# Reshaping a nanobody against a YciI family protein

The target is a YciI family protein from Oligoflexus, possibly a single domain of it: MKLYIYDLALRPDYHDVSTWDDKVQEVFAQHGEFLNRAVQHGRVMFVGRTDTQPQDNYGLVVFEADNQADAEEFMNQDPAIARGVMMGRAFPFKILRVTDQARKWQAW

The starting binder is a 124-residue nanobody (VHH): QVQLVESGGGLVQAGGSLKVSCAASGRTISTYVMAWFRQAPGKEREFVSGIKPDGSTEYADSVKGRFTISRDNTKNTVSLQMDSLKPEDTAVYYCAAVRYTWWLGLRPGYMKYWGQGTQVTVSS

Folding the sequences together gives this model.
């Protein structure tokens, strides 16, 4: 097992949240459940996103994988990517520093 | 489709209290994030308070400790109790809703449904 990161961004067709129908909203709910389970199982070390408008927003997922192919397979299991609502790219990753205080910033 | 209608706005003296309410129809709001935003003349619409399906709440720093958001899933309503009101709280208050998702930001661009707004005026 090695560390990888994948980024996330909304595809342009989904930048206007007012146009999301029930199917799109369900994809985002499944996306959240996918990442939450992966964090609980220890496969994902960190999930974060920027806090700005949808068209500028992006996410980061730090996770364990055996190699690049396994990393891409895991990323493509994310419902947001699998259903074509978000796009992402996976890369090898190193954690350089982390503080014990990071948990106090866990978002709402 | 969800329709949102605010009520309870009005004129109140500084230091006073007011409760605004938002009635939702079309769907139950039990799985929705419900939020209040406000807009003063010449300013951008800003976040005031939000409440998740699990009951957890968030407040803008400017209102924390003075405002209390609550929801009643039986009546399909969300309310904002506003205490210790200041002239700076004068604005049109909007109810907004979106189905909860982890990608949610508490910004106007993430909200799917909006009410028409209710005016709150705080006199000095």
């Amino acid at each position: 097992m090695k560390l990888y990161i994948y980024d996330l961004a909304l595809r342009p067709d989904y930048h206007d949240v007012s146009t999301w129908d029930d199917k799109v909203q369900e994809v985002f709910a499944q996306h959240g459940e996918f990442l939450n389970r992966a964090v609980q199982h220890g496969r994902v070390m960190f999930v974060g996103r920027t806090d700005t408008q949808p068209q500028d927003n992006y996410g980061l997922v730090v996770f364990e994988a055996d190699n690049q192919a396994d990393a891409e397979e895991f990323m493509n299991q994310d419902p947001a990517i699998a259903r074509g609502v978000m796009m992402g790219r996976a890369f090898p990753f190193k954690i350089l520093r982390v503080t014990d205080q990071a948990r106090k910033w866990q978002a709402w | 489709q969800v329709q949102l209608v605010e009520s309870g706005g009005g004129l109140v003296q500084a230091g006073g209290s007011l409760k605004v309410s938002c009635a939702a129809s079309g769907r139950t709001i039990s799985t929705y994030v419900m939020a209040w935003f406000r807009q003063a003349p010449g300013k951008e619409r800003e976040f005031v308070s939000g409440i998740k399906p699990d009951g957890s709440t968030e407040y803008a720093d400017s209102v924390k400790g003075r405002f209390t958001i609550s929801r009643d899933n039986t009546k399909n309503t969300v309310s904002l109790q506003m205490d210790s009101l200041k002239p700076e709280d004068t604005a049109v208050y909007y109810c907004a809703a979106v189905r909860y998702t982890w990608w949610l930001g508490l910004r106007p661009g993430y909200m799917k449904y909006w009410g028409q707004g209710t005016q709150v005026t705080v006199s000095s």

The site takes in the target's helical residues Asp22, Glu26, Phe28, Gly32 and Leu35, strand residues Val47, Arg49 and Met86, and loop residues Asp51 and Trp108. The nanobody's CDR3 loop covers most of it, while CDR1 reaches Asp22 and CDR2 meets Trp108. Numbering runs sequentially along each chain and follows no antibody scheme.

All structures and binding effects here are computed, and would take experiments to confirm. Each mutant is made from the running best and compared with it.

## 1. Glu58Lys/Trp102Ile

Q: The binder's Glu58, in CDR2, rests against target Trp108. Its Trp102, in CDR3, covers target Gly32, Leu35, Asn36 and Val47. What happens with Glu58Lys/Trp102Ile?

A: The mutant outperforms the starting design in silico and becomes the running best. Lys58 stays against Trp108, while Ile102 keeps Gly32 and Leu35 and adds a backbone hydrogen bond to target Arg49. A compact hydrophobe may fit this patch better, and lysine can pair favorably with an aromatic ring, but the two effects cannot be separated.

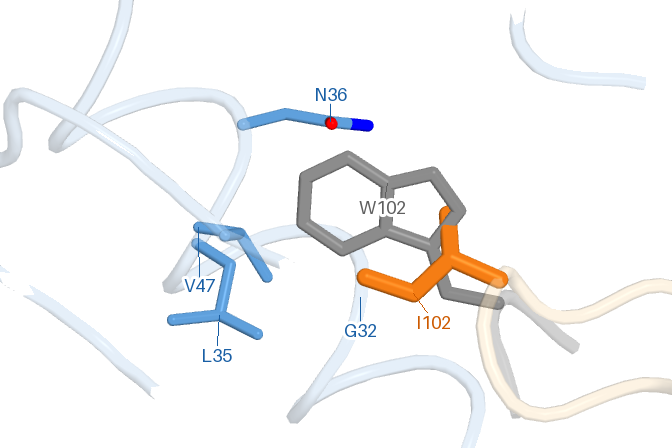
Trp102Ile beside target Gly32, Leu35, Asn36 and Val47, with the old side chain gray, the new one orange and target residues blue. Throughout, dashed lines are the polar contacts of just the one model drawn; some don't hold up in repeat predictions, and the text doesn't count them.

## 2. Arg107His

Q: In CDR3, Arg107 hydrogen-bonds to the backbone of target Asp51 and lies along Thr52 and Gln53. How does Arg107His fare?

A: It ties with the running best in silico and is not kept. His107 retains the Thr52 and Gln53 contacts without the hydrogen bond, suggesting that arginine is not essential here.

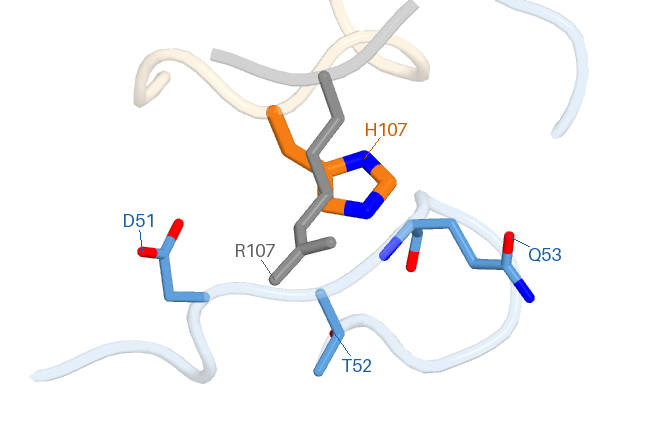
Arg107His with target Asp51, Thr52 and Gln53.

## 3. Ile102Glu

Q: The binder's Ile102 sits against target Gly32 and Leu35, and its backbone bonds to Arg49. What does Ile102Glu do?

A: This mutant underperforms in silico, so isoleucine stays. Its binding arrangement is too uncertain to describe. A plausible cause is the cost of taking a charged group out of water and setting it against a nonpolar patch.

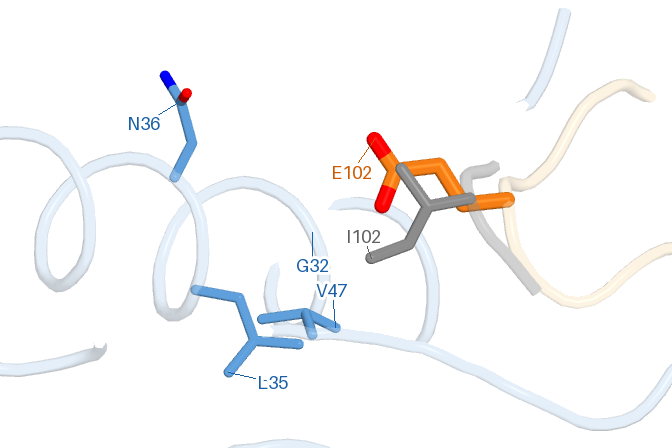
Ile102Glu with target Gly32, Leu35, Asn36 and Val47.

## 4. Arg27Lys

Q: Arg27, in CDR1, forms a salt bridge with target Asp22. What follows from Arg27Lys?

A: In silico, the two designs come out about even, and Arg27 remains. Lysine makes the same salt bridge, so either positive side chain appears to serve.

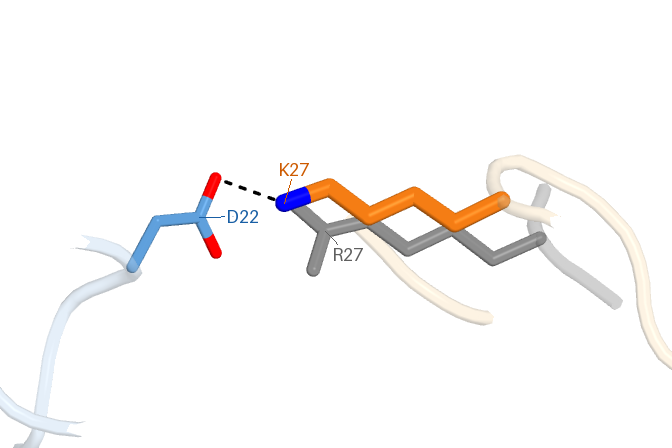
Arg27Lys with target Asp22.

## 5. Lys112Val

Q: Lys112, in CDR3, contacts target Val17 and Ser18 and hydrogen-bonds to the backbones of Ser18 and Trp20. How does Lys112Val compare?

A: It performs much like the running best in silico and is set aside. Valine cannot make those side-chain bonds, but it touches Val17 and Gln25, and the binder's Tyr113 gains a hydrogen bond to target Asp22. The gains may offset the losses.

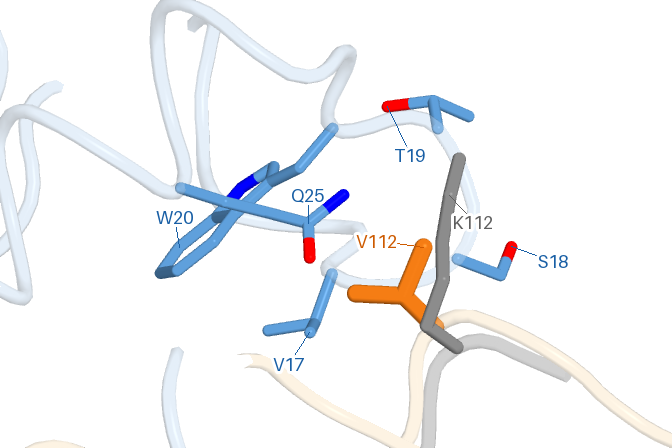
Lys112Val with target Val17, Ser18, Thr19, Trp20 and Gln25.

## 6. Tyr32Phe

Q: The binder's Tyr32, in CDR1, only grazes target Gln25. What is the effect of Tyr32Phe?

A: Little changes in silico, and tyrosine stays. Phe32 has no lasting contact with the target, and the missing hydroxyl seems to have contributed little.

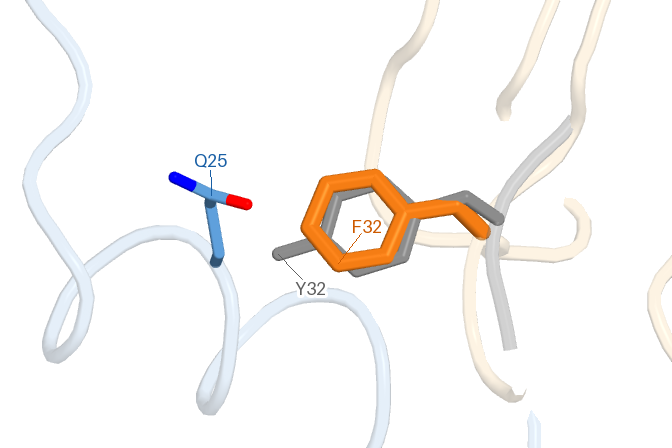
Tyr32Phe with target Gln25.

## 7. Thr101Ser

Q: Thr101, in CDR3, leans on target Phe28 and hydrogen-bonds to its backbone. What comes of Thr101Ser?

A: The serine version outperforms the running best in silico and replaces it. Both interactions with Phe28 persist, so the contacts do not explain the gain. Perhaps shedding a methyl group lets the hydroxyl sit more comfortably against the helix.

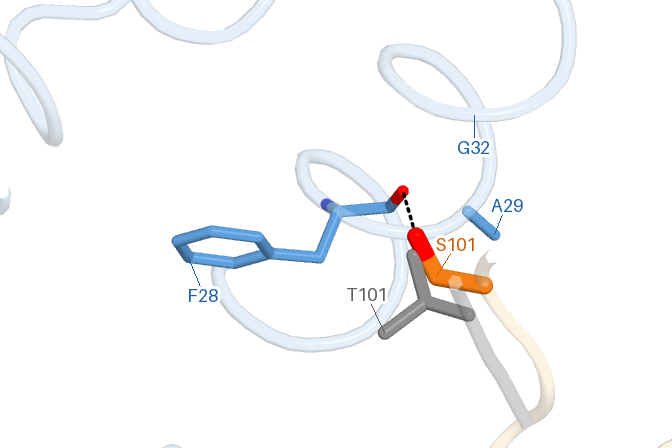
Thr101Ser with target Phe28, Ala29 and Gly32.

## 8. Leu106Ile

Q: Leu106, in CDR3, lies against target Trp108. How does its isomer do, in Leu106Ile?

A: It underperforms in silico, and leucine is retained. Ile106 still meets Trp108, and the binder's Trp103 gains target Leu10, but Ser101 loses its hydrogen bond to target Phe28. Isoleucine branches closer to the backbone, which may nudge the loop out of position.

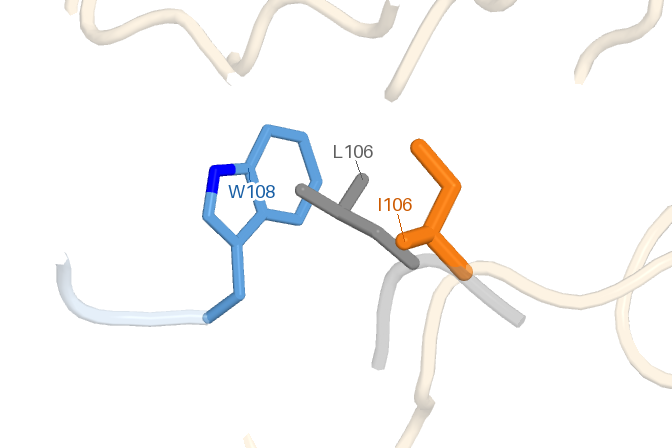
Leu106Ile with target Trp108.

## 9. Tyr100Ser/Arg107Ser/Gly109Ser/Tyr110Asp

Q: In CDR3, Tyr100 brushes target Ala29, and Gly109 brushes Val17, Gln53 and Pro54. Arg107 contacts Thr52 and, in this model, forms a salt bridge and a hydrogen bond with Asp51. Tyr110 rests on Gln53 and Pro54 and hydrogen-bonds to Asn57 and the Thr52 backbone. What does Tyr100Ser/Arg107Ser/Gly109Ser/Tyr110Asp bring?

A: Together they outperform the running best in silico, and all four carry forward. Asp110 trades the tyrosine's contacts for a salt bridge with target Arg49, and Ser109 settles against Pro54. Ser100 and Ser107 only skim Ala29 and Asp51, respectively. The binder's Ile102 gains target Val47, while Trp103 exchanges Leu8 for Leu10. The new charge pair is an appealing explanation, but no single substitution can take the credit.

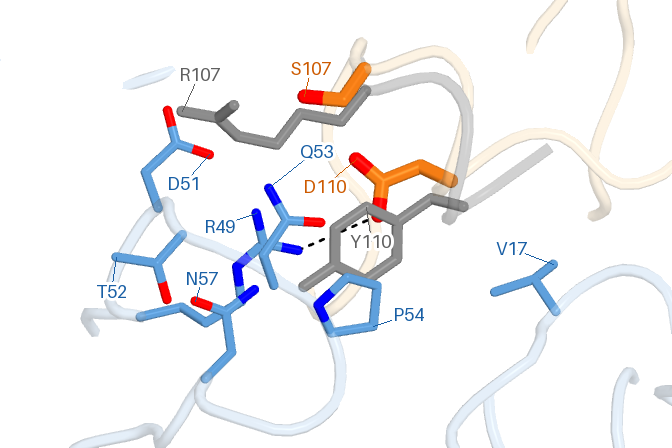
Tyr110Asp and Arg107Ser with target Arg49, Asp51, Thr52, Gln53, Pro54 and Asn57.

## 10. Leu106Ser

Q: The binder's Leu106 still rests on target Trp108. Where does Leu106Ser lead?

A: The mutant underperforms by a wide margin in silico and is dropped. Ser106 makes no sustained target contact, and the binder's Tyr113 loses a hydrogen bond to target Gln25. Serine is probably too short and polar to cover the tryptophan ring.

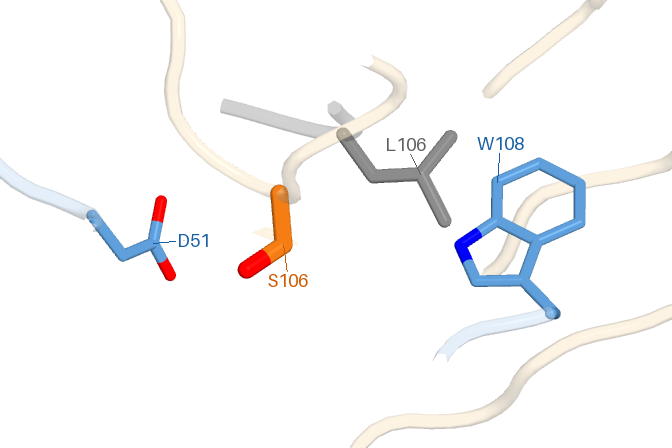
Leu106Ser with target Asp51 and Trp108.

## 11. Thr57Gly/Leu106Trp

Q: Thr57, in CDR2, lightly touches target Trp108, the same residue that the binder's Leu106 lies against. What about Thr57Gly/Leu106Trp?

A: The result in silico is roughly a draw, and neither substitution is kept. Trp106 maintains the Trp108 contact, while Gly57 and the binder's Val33 lose theirs. Position 106 seems to accept a large hydrophobe that, like leucine, is unbranched at its first side-chain carbon, though the paired substitution could mask a gain or loss.

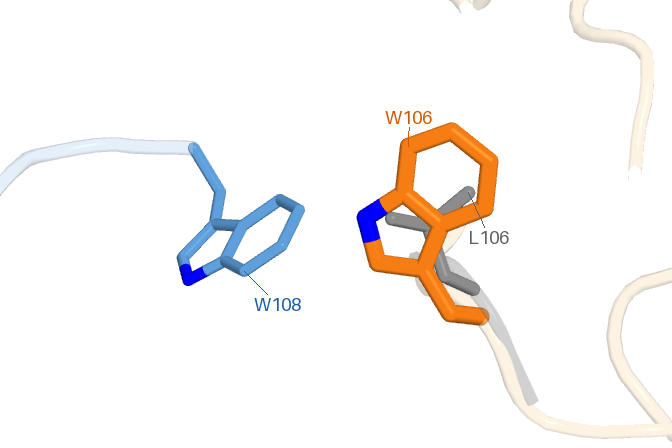
Leu106Trp with target Trp108.

## 12. Ser56Ile

Q: Ser56, in CDR2, hydrogen-bonds to target Trp108. How does Ser56Ile turn out?

A: Isoleucine outperforms serine in silico, giving a new running best. Ile56 gives up the bond and only grazes Trp108. Elsewhere, the binder's Lys112 shifts its packing from target Val17 and Ser18 to Gln25, and Tyr113 loses its bond to Gln25. These contacts offer no clear reason for the gain, though an exposed hydrogen bond can be worth little when water competes for it.

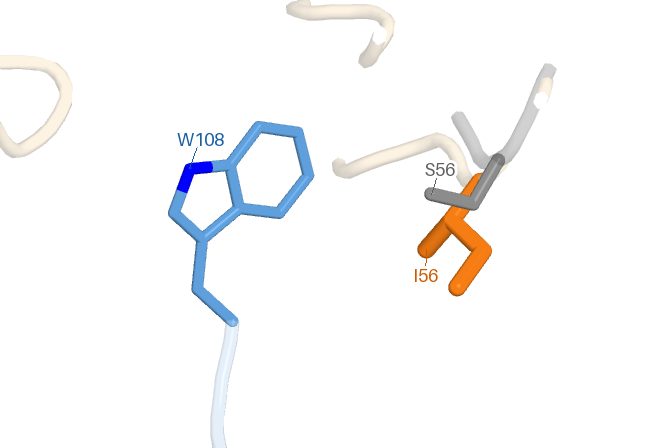
Ser56Ile with target Trp108.

## 13. Thr57Pro/Met111Tyr

Q: The binder's Thr57 skims target Trp108, and Met111, in CDR3, skims target Val17. What happens with Thr57Pro/Met111Tyr?

A: In silico the pair underperforms badly, so it is discarded. Both new residues remain marginal to the interface. The binder's Ile56 gains a hydrogen bond to target Trp108, but Ser101 loses its bond to Phe28, and Trp103 trades Leu10 and Asn57 for Leu8 and His31. Proline's rigidity or tyrosine's bulk could be displacing the loops.

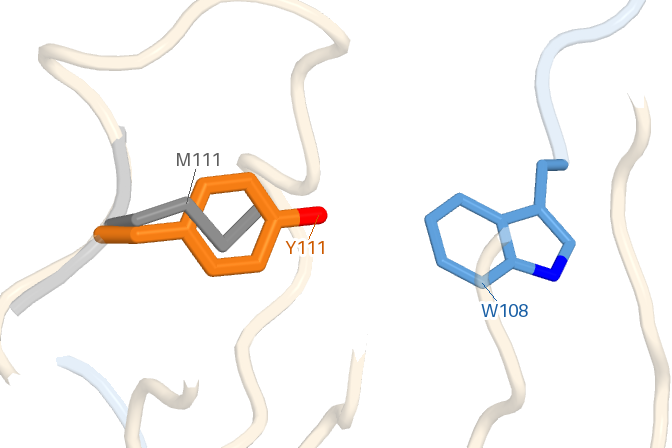
Met111Tyr with target Trp108.

## 14. Val98Asn

Q: Val98, near the start of CDR3, makes slight contact with target Val17. What does Val98Asn do?

A: It neither outperforms nor underperforms in silico, and valine stays. Asn98 has no persistent target contact, while the binder's Lys112 returns to target Val17 and Ser18. The original touch was probably too light to matter.

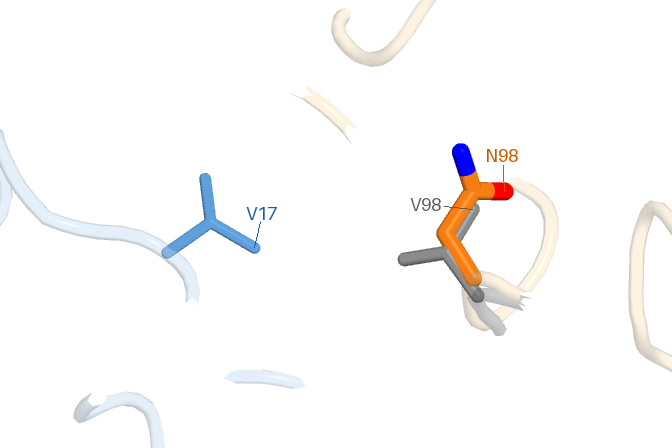
Val98Asn with target Val17.

## 15. Tyr32Val/Ile51Ser

Q: The binder's Tyr32 brushes target Gln25, and Ile51, in CDR2, brushes target Trp108. How does Tyr32Val/Ile51Ser compare?

A: It underperforms heavily in silico and is not adopted. Val32 loses touch with the target and Ser51 still grazes Trp108, changes too small to explain the drop. Ile51 typically points into a nanobody's core, so shrinking it, or removing the ring at 32, may weaken support for the loops.

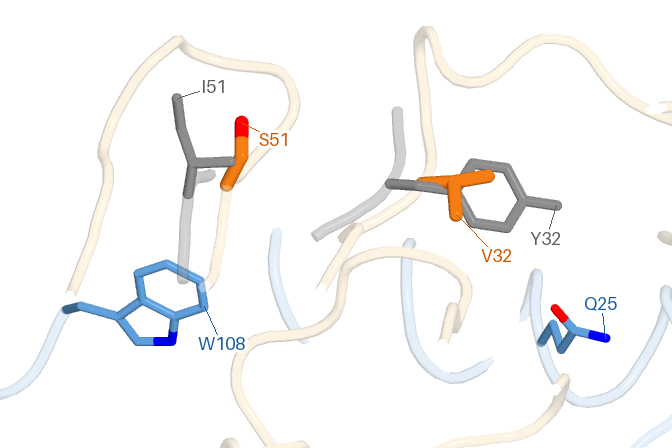
Ile51Ser and Tyr32Val with target Gln25 and Trp108.

## 16. Trp103Gly

Q: Trp103, in CDR3, nestles among target Leu10, Phe28, Arg49, Asn57, Tyr58, Gly59 and Met86, and its backbone hydrogen-bonds to Arg49. What follows from Trp103Gly?

A: Glycine underperforms by a long way in silico, and tryptophan remains. Gly103 holds no stable target contact, while the neighboring Ile102 and Leu104 lose target Val47 and Trp20, respectively. Removing the ring likely empties a largely hydrophobic pocket and loosens the loop around it.

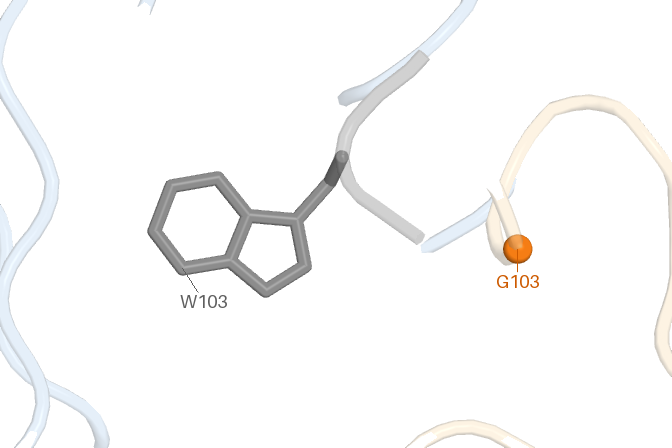
Trp103Gly, with the old binder laid onto the new pose and no target residue close enough to be drawn.

## 17. Ser101Asp

Q: The binder's Ser101 touches target Phe28 and hydrogen-bonds to its backbone. How does Ser101Asp fare?

A: The mutant strongly underperforms in silico, leaving serine in place. Asp101 leaves Phe28 and only grazes target Trp108, and the binder's Lys52 loses its bond to the Trp108 backbone. Serine and threonine can both donate a hydrogen bond to a backbone carbonyl. Charged aspartate cannot, which may force a different fit.

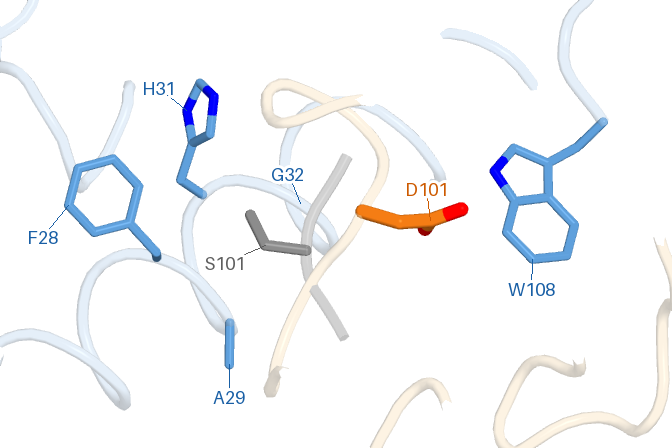
Ser101Asp with target Phe28, Ala29, His31, Gly32 and Trp108.

## 18. Arg27Ser/Ser107Tyr

Q: The binder's Arg27 pairs with target Asp22, and Ser107 now hydrogen-bonds to target Asp51. What is the effect of Arg27Ser/Ser107Tyr?

A: This combination underperforms sharply in silico, and neither substitution is kept. Tyr107 engages Asp51 more extensively, but Ser27 no longer holds Asp22. The binder's Asp110 also loses its salt bridge to target Arg49, and Ile102 loses Val47. The broken charge pairs are a likely cause, though the blame cannot be divided between the substitutions.

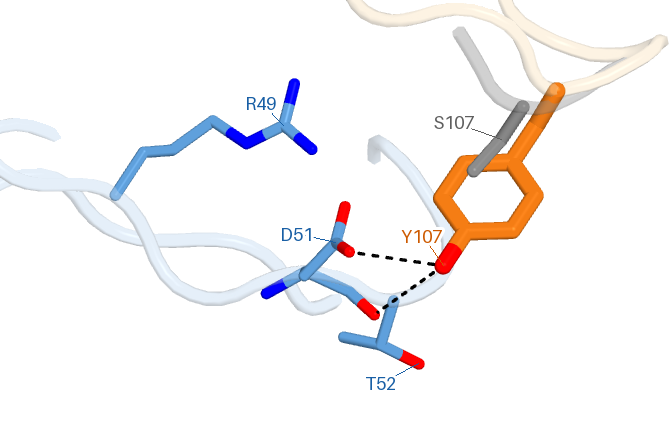
Ser107Tyr with target Arg49, Asp51 and Thr52.

## 19. Arg99Ser

Q: Arg99, in CDR3, forms a salt bridge with target Glu26 and lies against Ala29. What comes of Arg99Ser?

A: It underperforms substantially in silico, so arginine stays. No reliable binding geometry emerges for this mutant. Serine lacks the reach and charge to pair with Glu26, which suggests that the salt bridge helps position CDR3.

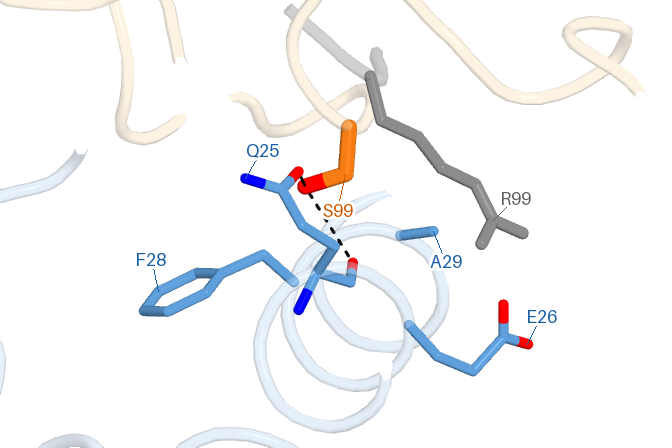
Arg99Ser with target Gln25, Glu26, Phe28 and Ala29.

## The resulting design

The best design overall is mutant 12, which carries Ser56Ile/Glu58Lys/Tyr100Ser/Thr101Ser/Trp102Ile/Arg107Ser/Gly109Ser/Tyr110Asp. It far outperforms the starting design in silico, and its interface is predicted with confidence.

Its sequence is: QVQLVESGGGLVQAGGSLKVSCAASGRTISTYVMAWFRQAPGKEREFVSGIKPDGITKYADSVKGRFTISRDNTKNTVSLQMDSLKPEDTAVYYCAAVRSSIWLGLSPSDMKYWGQGTQVTVSS

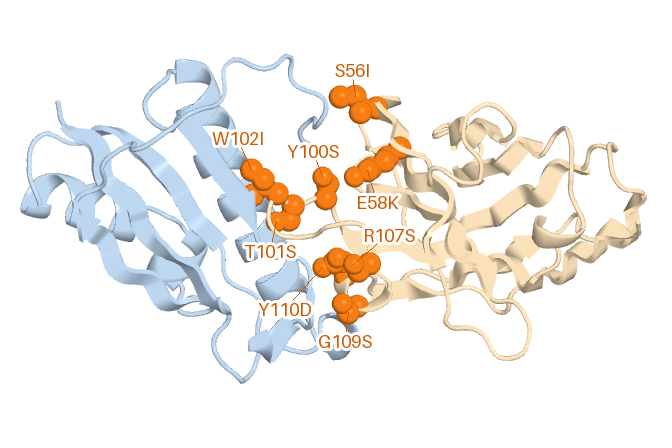
The whole final complex, with the target pale blue, the binder pale orange and side chains that differ from the start as orange spheres.

## What this target wants

The predictions favor a hydrophobic center in CDR3. The binder's Trp103 fills the pocket around target Leu10, Phe28 and Met86, and Ile102 covers Gly32, Leu35 and Val47. Beside them, binder position 101 does best with serine, whose small hydroxyl side chain bonds to the Phe28 backbone. Target Trp108 is well served by leucine at binder position 106, with Lys52 and Lys58 alongside. Isoleucine beats serine at binder position 56, for unclear reasons.

Around that center, the models favor complementary charges: binder Arg99 for target Glu26, and arginine or lysine at 27 for Asp22. Binder Asp110 pairs with target Arg49, although it arrived with other substitutions and sits near the like-charged Asp51. Binder positions 98 and 112 look more tolerant.

The predictions argue against acidic residues at binder positions 101 and 102, serine or isoleucine at 106, and stripping the side chains at 99 or 103. They also call for care at 32, 51, 57 and 111, where paired substitutions cause large predicted losses even though these residues hardly meet the target.